User: The target is the bacterial large ribosomal subunit protein bL17.

Target sequence: MSKPSKGPRLGSGPAHEKLLLGTLAAQLFEKGKLTTTEAKARRLRPLAERLITHAKKGDLPARRRVMARISSKSVVHTLFTEIAPRFATRDGGYTRITKIGPRKGDNAPMAVIEMVEAGSPVKKVAKKAAAKAE

Starting nanobody, numbered sequentially along the chain: QVQLQESGGGLVQPGGSLRLSCAASGSISSINWLGWYRQDPGKGRELVALINRMGFTYYAGSVKGRFTISRDNAKNTVYLEMSSLKPEDTAVYYCNAIAISDSGRRRQFWGQGTQVTVSS

Structure prediction before any mutation:
Amino acid sequence: MSKPSKGPRLGSGPAHEKLLLGTLAAQLFEKGKLTTTEAKARRLRPLAERLITHAKKGDLPARRRVMARISSKSVVHTLFTEIAPRFATRDGGYTRITKIGPRKGDNAPMAVIEMVEAGSPVKKVAKKAAAKAE
Amino acid sequence: QVQLQESGGGLVQPGGSLRLSCAASGSISSINWLGWYRQDPGKGRELVALINRMGFTYYAGSVKGRFTISRDNAKNTVYLEMSSLKPEDTAVYYCNAIAISDSGRRRQFWGQGTQVTVSS
Repeated sequence: MSKPSKGPRLGSGPAHEKLLLGTLAAQLFEKGKLTTTEAKARRLRPLAERLITHAKKGDLPARRRVMARISSKSVVHTLFTEIAPRFATRDGGYTRITKIGPRKGDNAPMAVIEMVEAGSPVKKVAKKAAAKAE
Repeated sequence: QVQLQESGGGLVQPGGSLRLSCAASGSISSINWLGWYRQDPGKGRELVALINRMGFTYYAGSVKGRFTISRDNAKNTVYLEMSSLKPEDTAVYYCNAIAISDSGRRRQFWGQGTQVTVSS
């Protein structure tokens, strides 16, 4: 078994971690949710929320900052035109992490990170709605 | 530091149209979103529509397809074209400006409101 050693970081160094997190952020924005290790989800969350904040600001400097982390122009377009408007009236808390237990093999703790639904009070709507299990 | 002045409200028959205007002045370079909320008596303010500097728009489901928000950047004015008006659209309409900080905190600024009444 000749896998590279990883230590506690998400990759082999800061540049590789930055690229990985940018790729994960793009997947999150494209698909709305993402299953990954708990460590990656915790590292991704502040980046994803910062990128949403930039897109909410909606100016050229903000677009450049987002493009520095996400190479896909299609995903950046979606972030600015579809995702950011839905969160324009919300003060942070755009994502949620749900732990789902260890994976087989290396027993790594796994989680789902997903974007929350806009416009709903998280606690009261979830309880009163009763039907939202996902 | 941001002042918002609404105009264009009034009385209109069901099925009619109105155009609201909101002129923004003051420290407007920090404003990311301009738009409209409305308020029925005894209720909280309900979002109607928002537009950002890049022209991207957001509409509440209850007005989608009937209302159109636009802005004139040269005049720092936002417009709400309201068509197919219903009695349920009767409310005080408030112009709203939203500034988003780098940390994601928002500040809101409000106009004084303009009454829209839809009745036969």

Advisor: All structures and binding changes here are computed predictions, not measurements.

User: What does F56D/I100L do to the nanobody?

Advisor: The pair is predicted to diminish binding. In the parent sequence, F56 in CDR2 rests against target F80 and T81, while I100 in CDR3 lies against target K56 and K57. The variant cannot be placed reliably on the target. A charged aspartate may be a poor neighbor for F80, but either edit could be responsible.

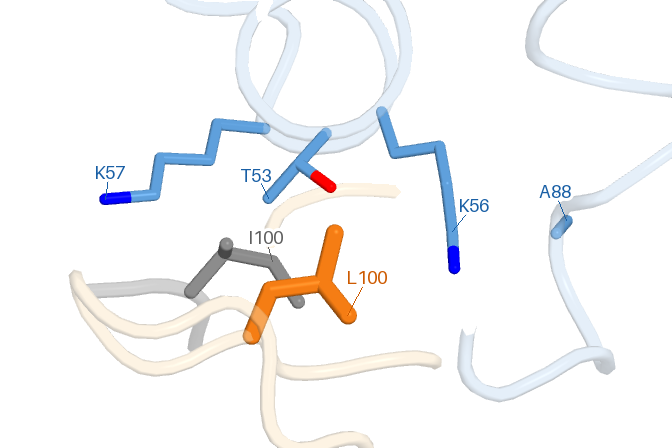
I100L near target T53, K56, K57 and A88, with the old side chain gray, the new one orange and target residues blue. These views use one predicted model apiece and draw its polar contacts as dashes; the discussion ignores those that don't recur across predictions.

User: How does L50K/M54Q in CDR2 fare?

Advisor: Predicted binding is sharply reduced. Binder L50 only grazes target A88 and T89, and binder M54 sits against target G58. The variant has no dependable binding geometry. Both edits replace a hydrophobic side chain with one that prefers water, which may be costly here, though their effects cannot be separated.

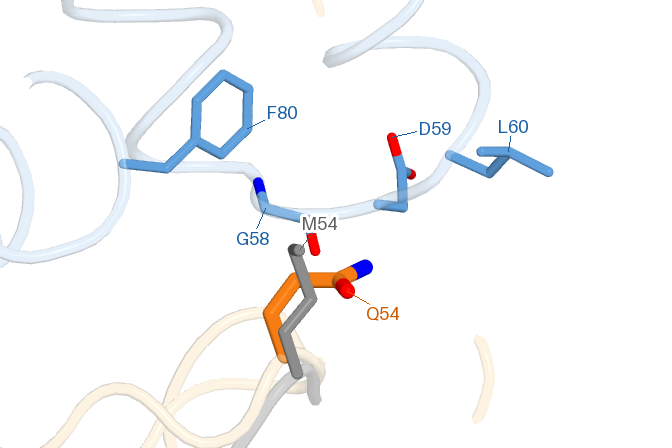
M54Q overlaid on the parent's pose, near target G58, D59, L60 and F80.

User: What about D102Y in CDR3?

Advisor: It is computed to be unfavorable. Binder D102 forms a salt bridge with target K57, and with tyrosine there the complex becomes uncertain. A neutral ring cannot pair with the lysine's charge, which is the likely reason.

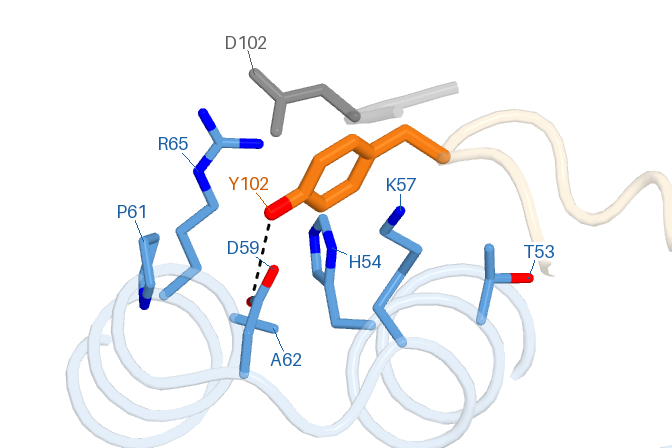
D102Y near target T53, H54, K57 and D59.

User: And I100L by itself?

Advisor: It comes out behind in the prediction. Binder I100 leans on target K56 and K57, and its backbone hydrogen-bonds to K57. Leucine leaves the docking unresolved. It has the same size but branches one carbon farther out, so shape probably matters here. This edit could also account for the first step's loss without any help from F56D.

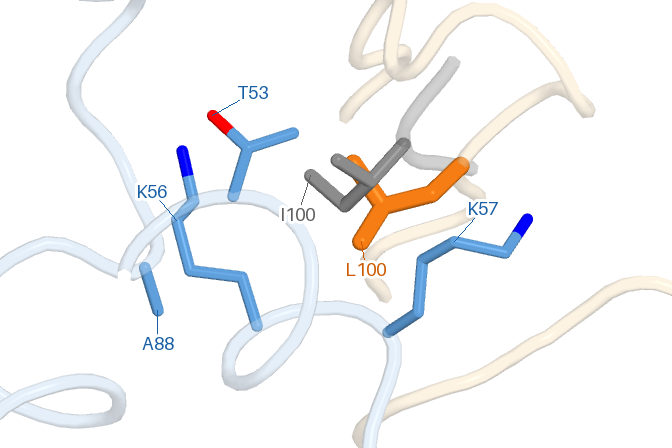
I100L on its own, near target T53, K56, K57 and A88.

User: What happens with R105I in CDR3?

Advisor: This variant is a poorer predicted binder. Binder R105 has no consistent contact with the target, and the isoleucine variant has no reliable pose, so the contacts do not explain the loss.

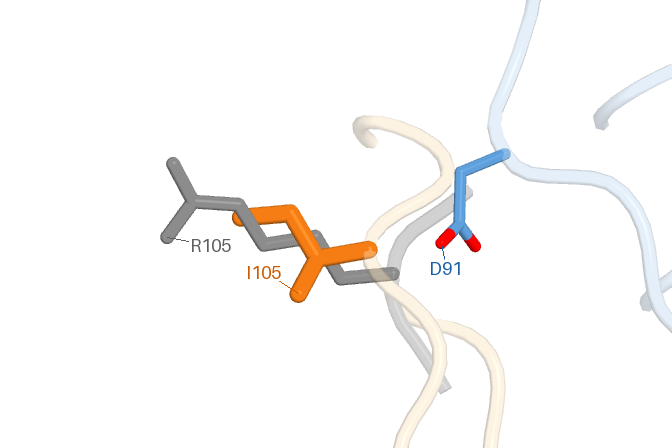
R105I near target D91.

User: How about Y58L/G104Y?

Advisor: The pair is computed to be strongly unfavorable. Y58 in the binder's CDR2 lies against target P85 and R86, while G104 in CDR3 just brushes target T53 and D91. No trustworthy complex emerges. Leucine gives up a flat ring that suits proline, and tyrosine adds bulk where glycine lets the loop bend, so either could do the damage.

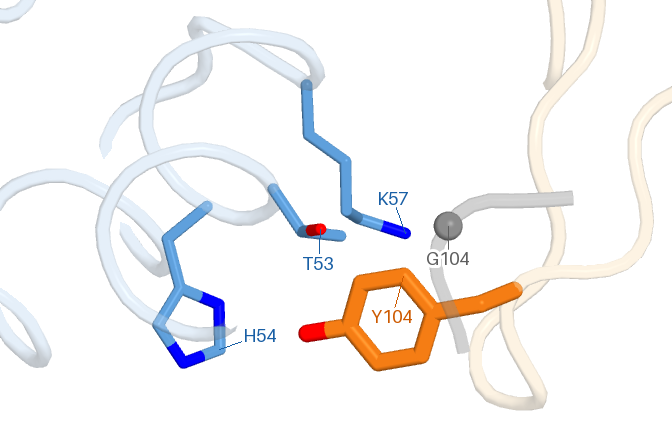
G104Y overlaid on the parent's pose, near target T53, H54 and K57.

User: And Y58F/G104Q, at the same positions?

Advisor: Predicted binding is reduced, though less severely, and the pose is again uncertain. Phenylalanine keeps the ring that meets target P85 but lacks the hydroxyl, and glutamine still replaces a flexible glycine. Retaining the ring or adding less bulk at binder position 104 might explain the milder loss.

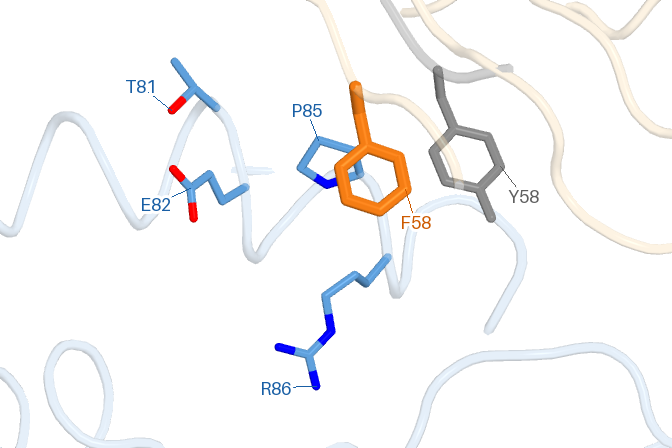
Y58F near target T81, E82, P85 and R86.

User: What does L50Q do?

Advisor: It is predicted to diminish binding greatly. Binder L50 makes only glancing contact with target A88 and T89, yet glutamine leaves the nanobody without a settled position. So light a contact hardly explains the loss. Together with the step containing L50K, it suggests that this site needs a nonpolar side chain, perhaps to support neighboring binder residues.

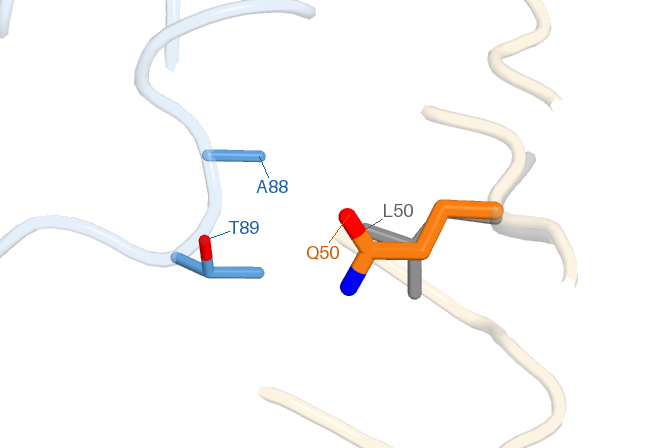
L50Q overlaid on the parent's pose, near target A88 and T89.

User: What about S103N/R105V in CDR3?

Advisor: The variant falls behind in the prediction. Neither original residue touches the target steadily, and the new complex is poorly defined, so contacts offer no explanation. Both steps that put a branched hydrophobic residue in place of binder R105 lose ground, although S103N may contribute here.

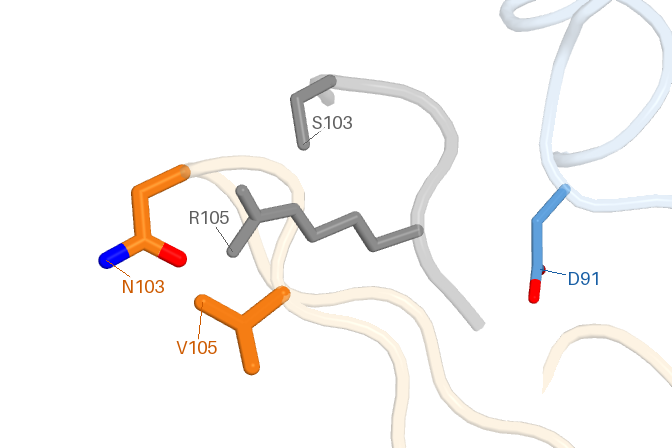
S103N/R105V overlaid on the parent's pose, near target D91.

User: How does W33F/I100V fare?

Advisor: Predicted binding is improved, and this becomes the parent sequence. In CDR1, W33 hydrogen-bonds to the backbone of target K56 and rests on target P85 and A88. F33 gives up that bond but nestles against target K56, A84, P85 and A88, a largely nonpolar surface that plausibly suits the smaller ring.

Binder V100 keeps isoleucine's contacts with target K56 and K57, including the backbone hydrogen bond. Unlike leucine, it also keeps the branch next to the backbone. Meanwhile, the backbone of binder G104 gains a hydrogen bond to target K56. Neither edit can be credited alone.

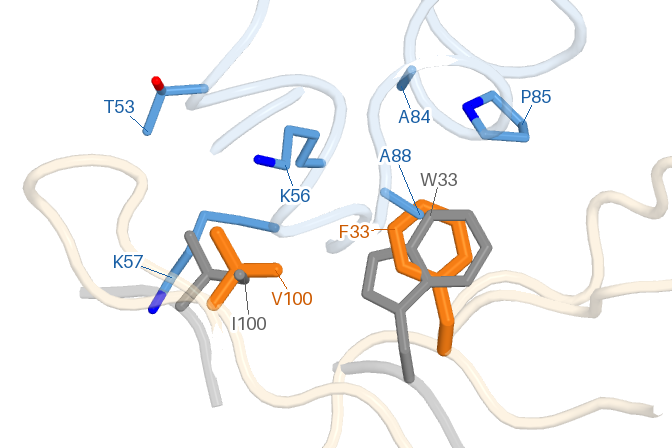
W33F/I100V near target T53, K56, K57, A84, P85 and A88.

User: What does F33R/D102Y do from there?

Advisor: It makes a much poorer predicted binder, with no convincing pose. Arginine replaces the ring lying on target A84, P85 and A88 and brings a positive charge near target K56. Tyrosine removes the salt bridge to target K57. D102Y is already unfavorable in the starting sequence, and F33R may add to the cost.

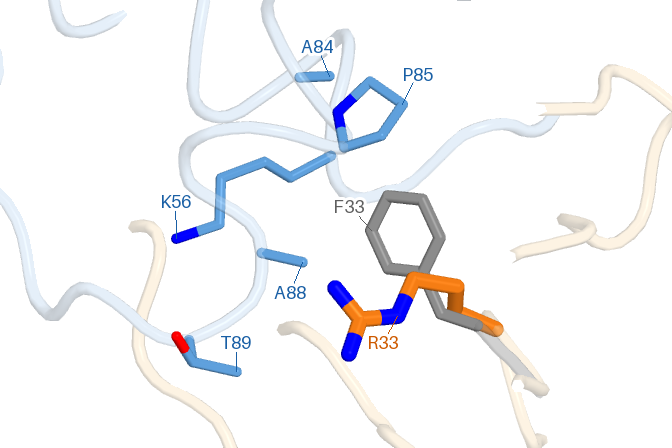
F33R overlaid on the parent's pose, near target K56, A84, P85, A88 and T89.

User: And N32W in CDR1?

Advisor: Predicted binding is greatly reduced. Binder N32 sits against target K57 and hydrogen-bonds to its backbone, whereas the tryptophan variant finds no clear placement. The large indole probably cannot reproduce the close approach of a small amide.

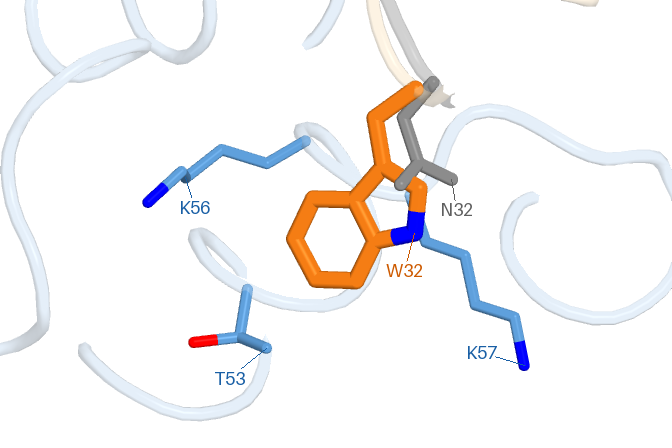
N32W near target T53, K56 and K57.

User: What happens with R53K/F56L in CDR2?

Advisor: The pair is predicted to boost binding substantially and is carried into the parent sequence. Binder R53 only skims target K57, G58 and D59, while K53 settles against D59, where a positive side chain suits the acidic neighbor. Binder L56 keeps the contact with target T81 but loses phenylalanine's contact with target F80. Two slimmer side chains may let CDR2 seat better, though the gain cannot be assigned to either one.

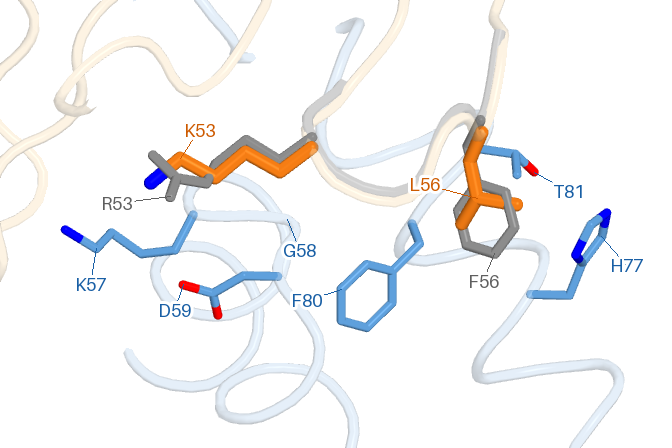
R53K/F56L near target K57, G58, D59, H77, F80 and T81.

User: How about L56F/Y58E?

Advisor: It comes out far behind in the prediction. Binder L56 rests on target T81 and binder Y58 on target P85, and replacing both leaves the binding mode unclear. Phenylalanine at 56 is compatible with a defined complex in earlier parents, so suspicion falls on glutamate, which puts a charge in place of the ring on proline. Undoing F56L may cost something too.

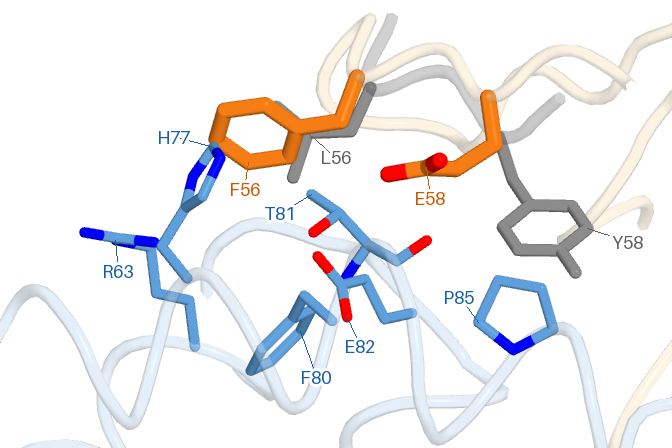
L56F/Y58E near target F80, T81, E82 and P85.

User: And Y58W alone?

Advisor: It is computed to be very unfavorable. Binder W58 still lies on target P85, but binder Q108 loses its contact with target T89. The larger ring may shift how the nanobody sits, though that change explains little of so large a loss. Being aromatic is apparently not enough at this position.

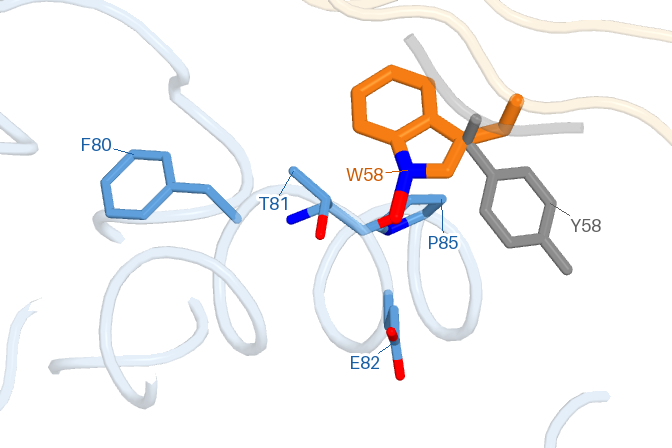
Y58W near target F80, T81, E82 and P85.

User: What does R106S in CDR3 do?

Advisor: It gives a better predicted binder and joins the parent sequence. Binder R106 lies against target T89 and D91, hydrogen-bonds to the T89 backbone, and engages D91 through a salt bridge and its own backbone. Serine loses the salt bridge and the packing on D91, but keeps the rest and adds a hydrogen bond to D91.

Nearby, binder I98 now meets target T89, binder R105 meets target D91, and the backbone of binder G104 hydrogen-bonds to target Y94. A small polar residue seems to let CDR3 fit more closely along this target loop, outweighing the lost charge pair.

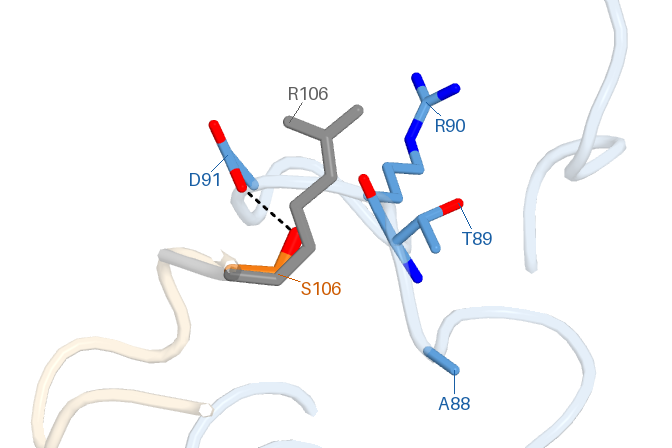
R106S near target A88, T89, R90 and D91.

User: What about N32Y/S101Q?

Advisor: The pair is predicted to diminish binding markedly, and the parent sequence stays as it is. Binder N32 hydrogen-bonds to the backbone of target K57, and S101 in CDR3 lightly touches target T53 and K57. The variant has no credible pose. As with N32W, a bulky ring may crowd that site, but the longer glutamine could share the blame.

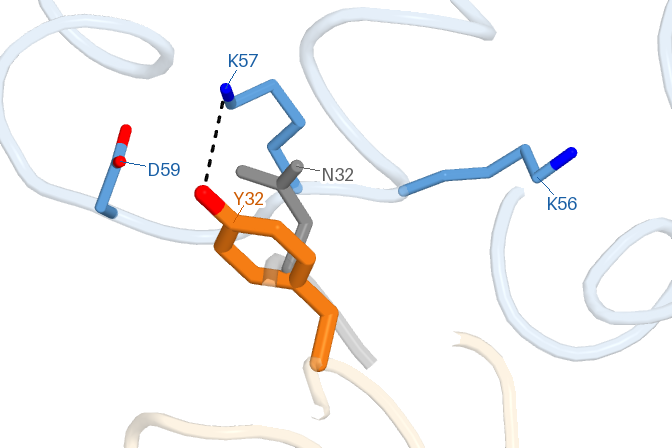
N32Y near target K56, K57 and D59.

User: Which design is best overall, and what does this target want from a binder?

Advisor: The best carries W33F/R53K/F56L/I100V/R106S. It is a much better predicted binder than the start, with a confidently modelled interface.

Final sequence: QVQLQESGGGLVQPGGSLRLSCAASGSISSINFLGWYRQDPGKGRELVALINKMGLTYYAGSVKGRFTISRDNAKNTVYLEMSSLKPEDTAVYYCNAIAVSDSGRSRQFWGQGTQVTVSS

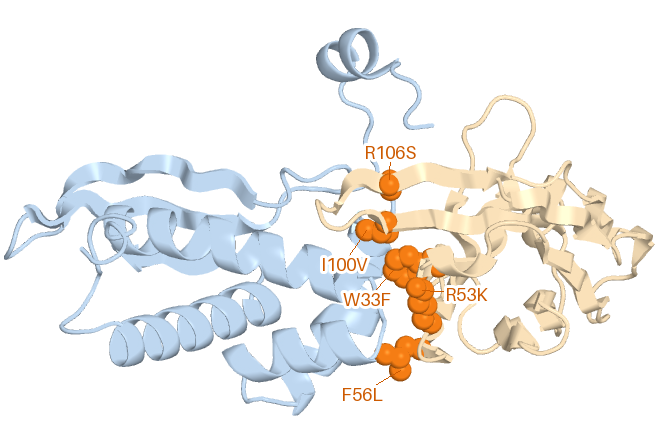
The final complex, with the target pale blue, the nanobody pale orange and the side chains that differ from the start as orange spheres.

The predictions favor compact side chains that fit closely in three regions. Around target K56 and K57, they favor a small amide at binder 32, a beta-branched residue such as valine at 100 and an acidic residue at 102. On the target's helical surface from T81 to P85, they favor phenylalanine at binder 33, leucine at 56, tyrosine at 58 and a nonpolar leucine at 50, with binder K53 and M54 covering target G58 to L60 nearby. Along the target loop from T89 to Y94, they favor a small hydrogen-bonding serine at binder 106, with G104 and R105 retained.

The support for binder F33, K53, M54, L56, V100 and G104 comes from paired edits, so their individual roles are less certain. The predictions argue most directly against tryptophan at binder 32 or 58, glutamine at 50, leucine at 100, isoleucine at 105 and giving up the charge at 102 for tyrosine.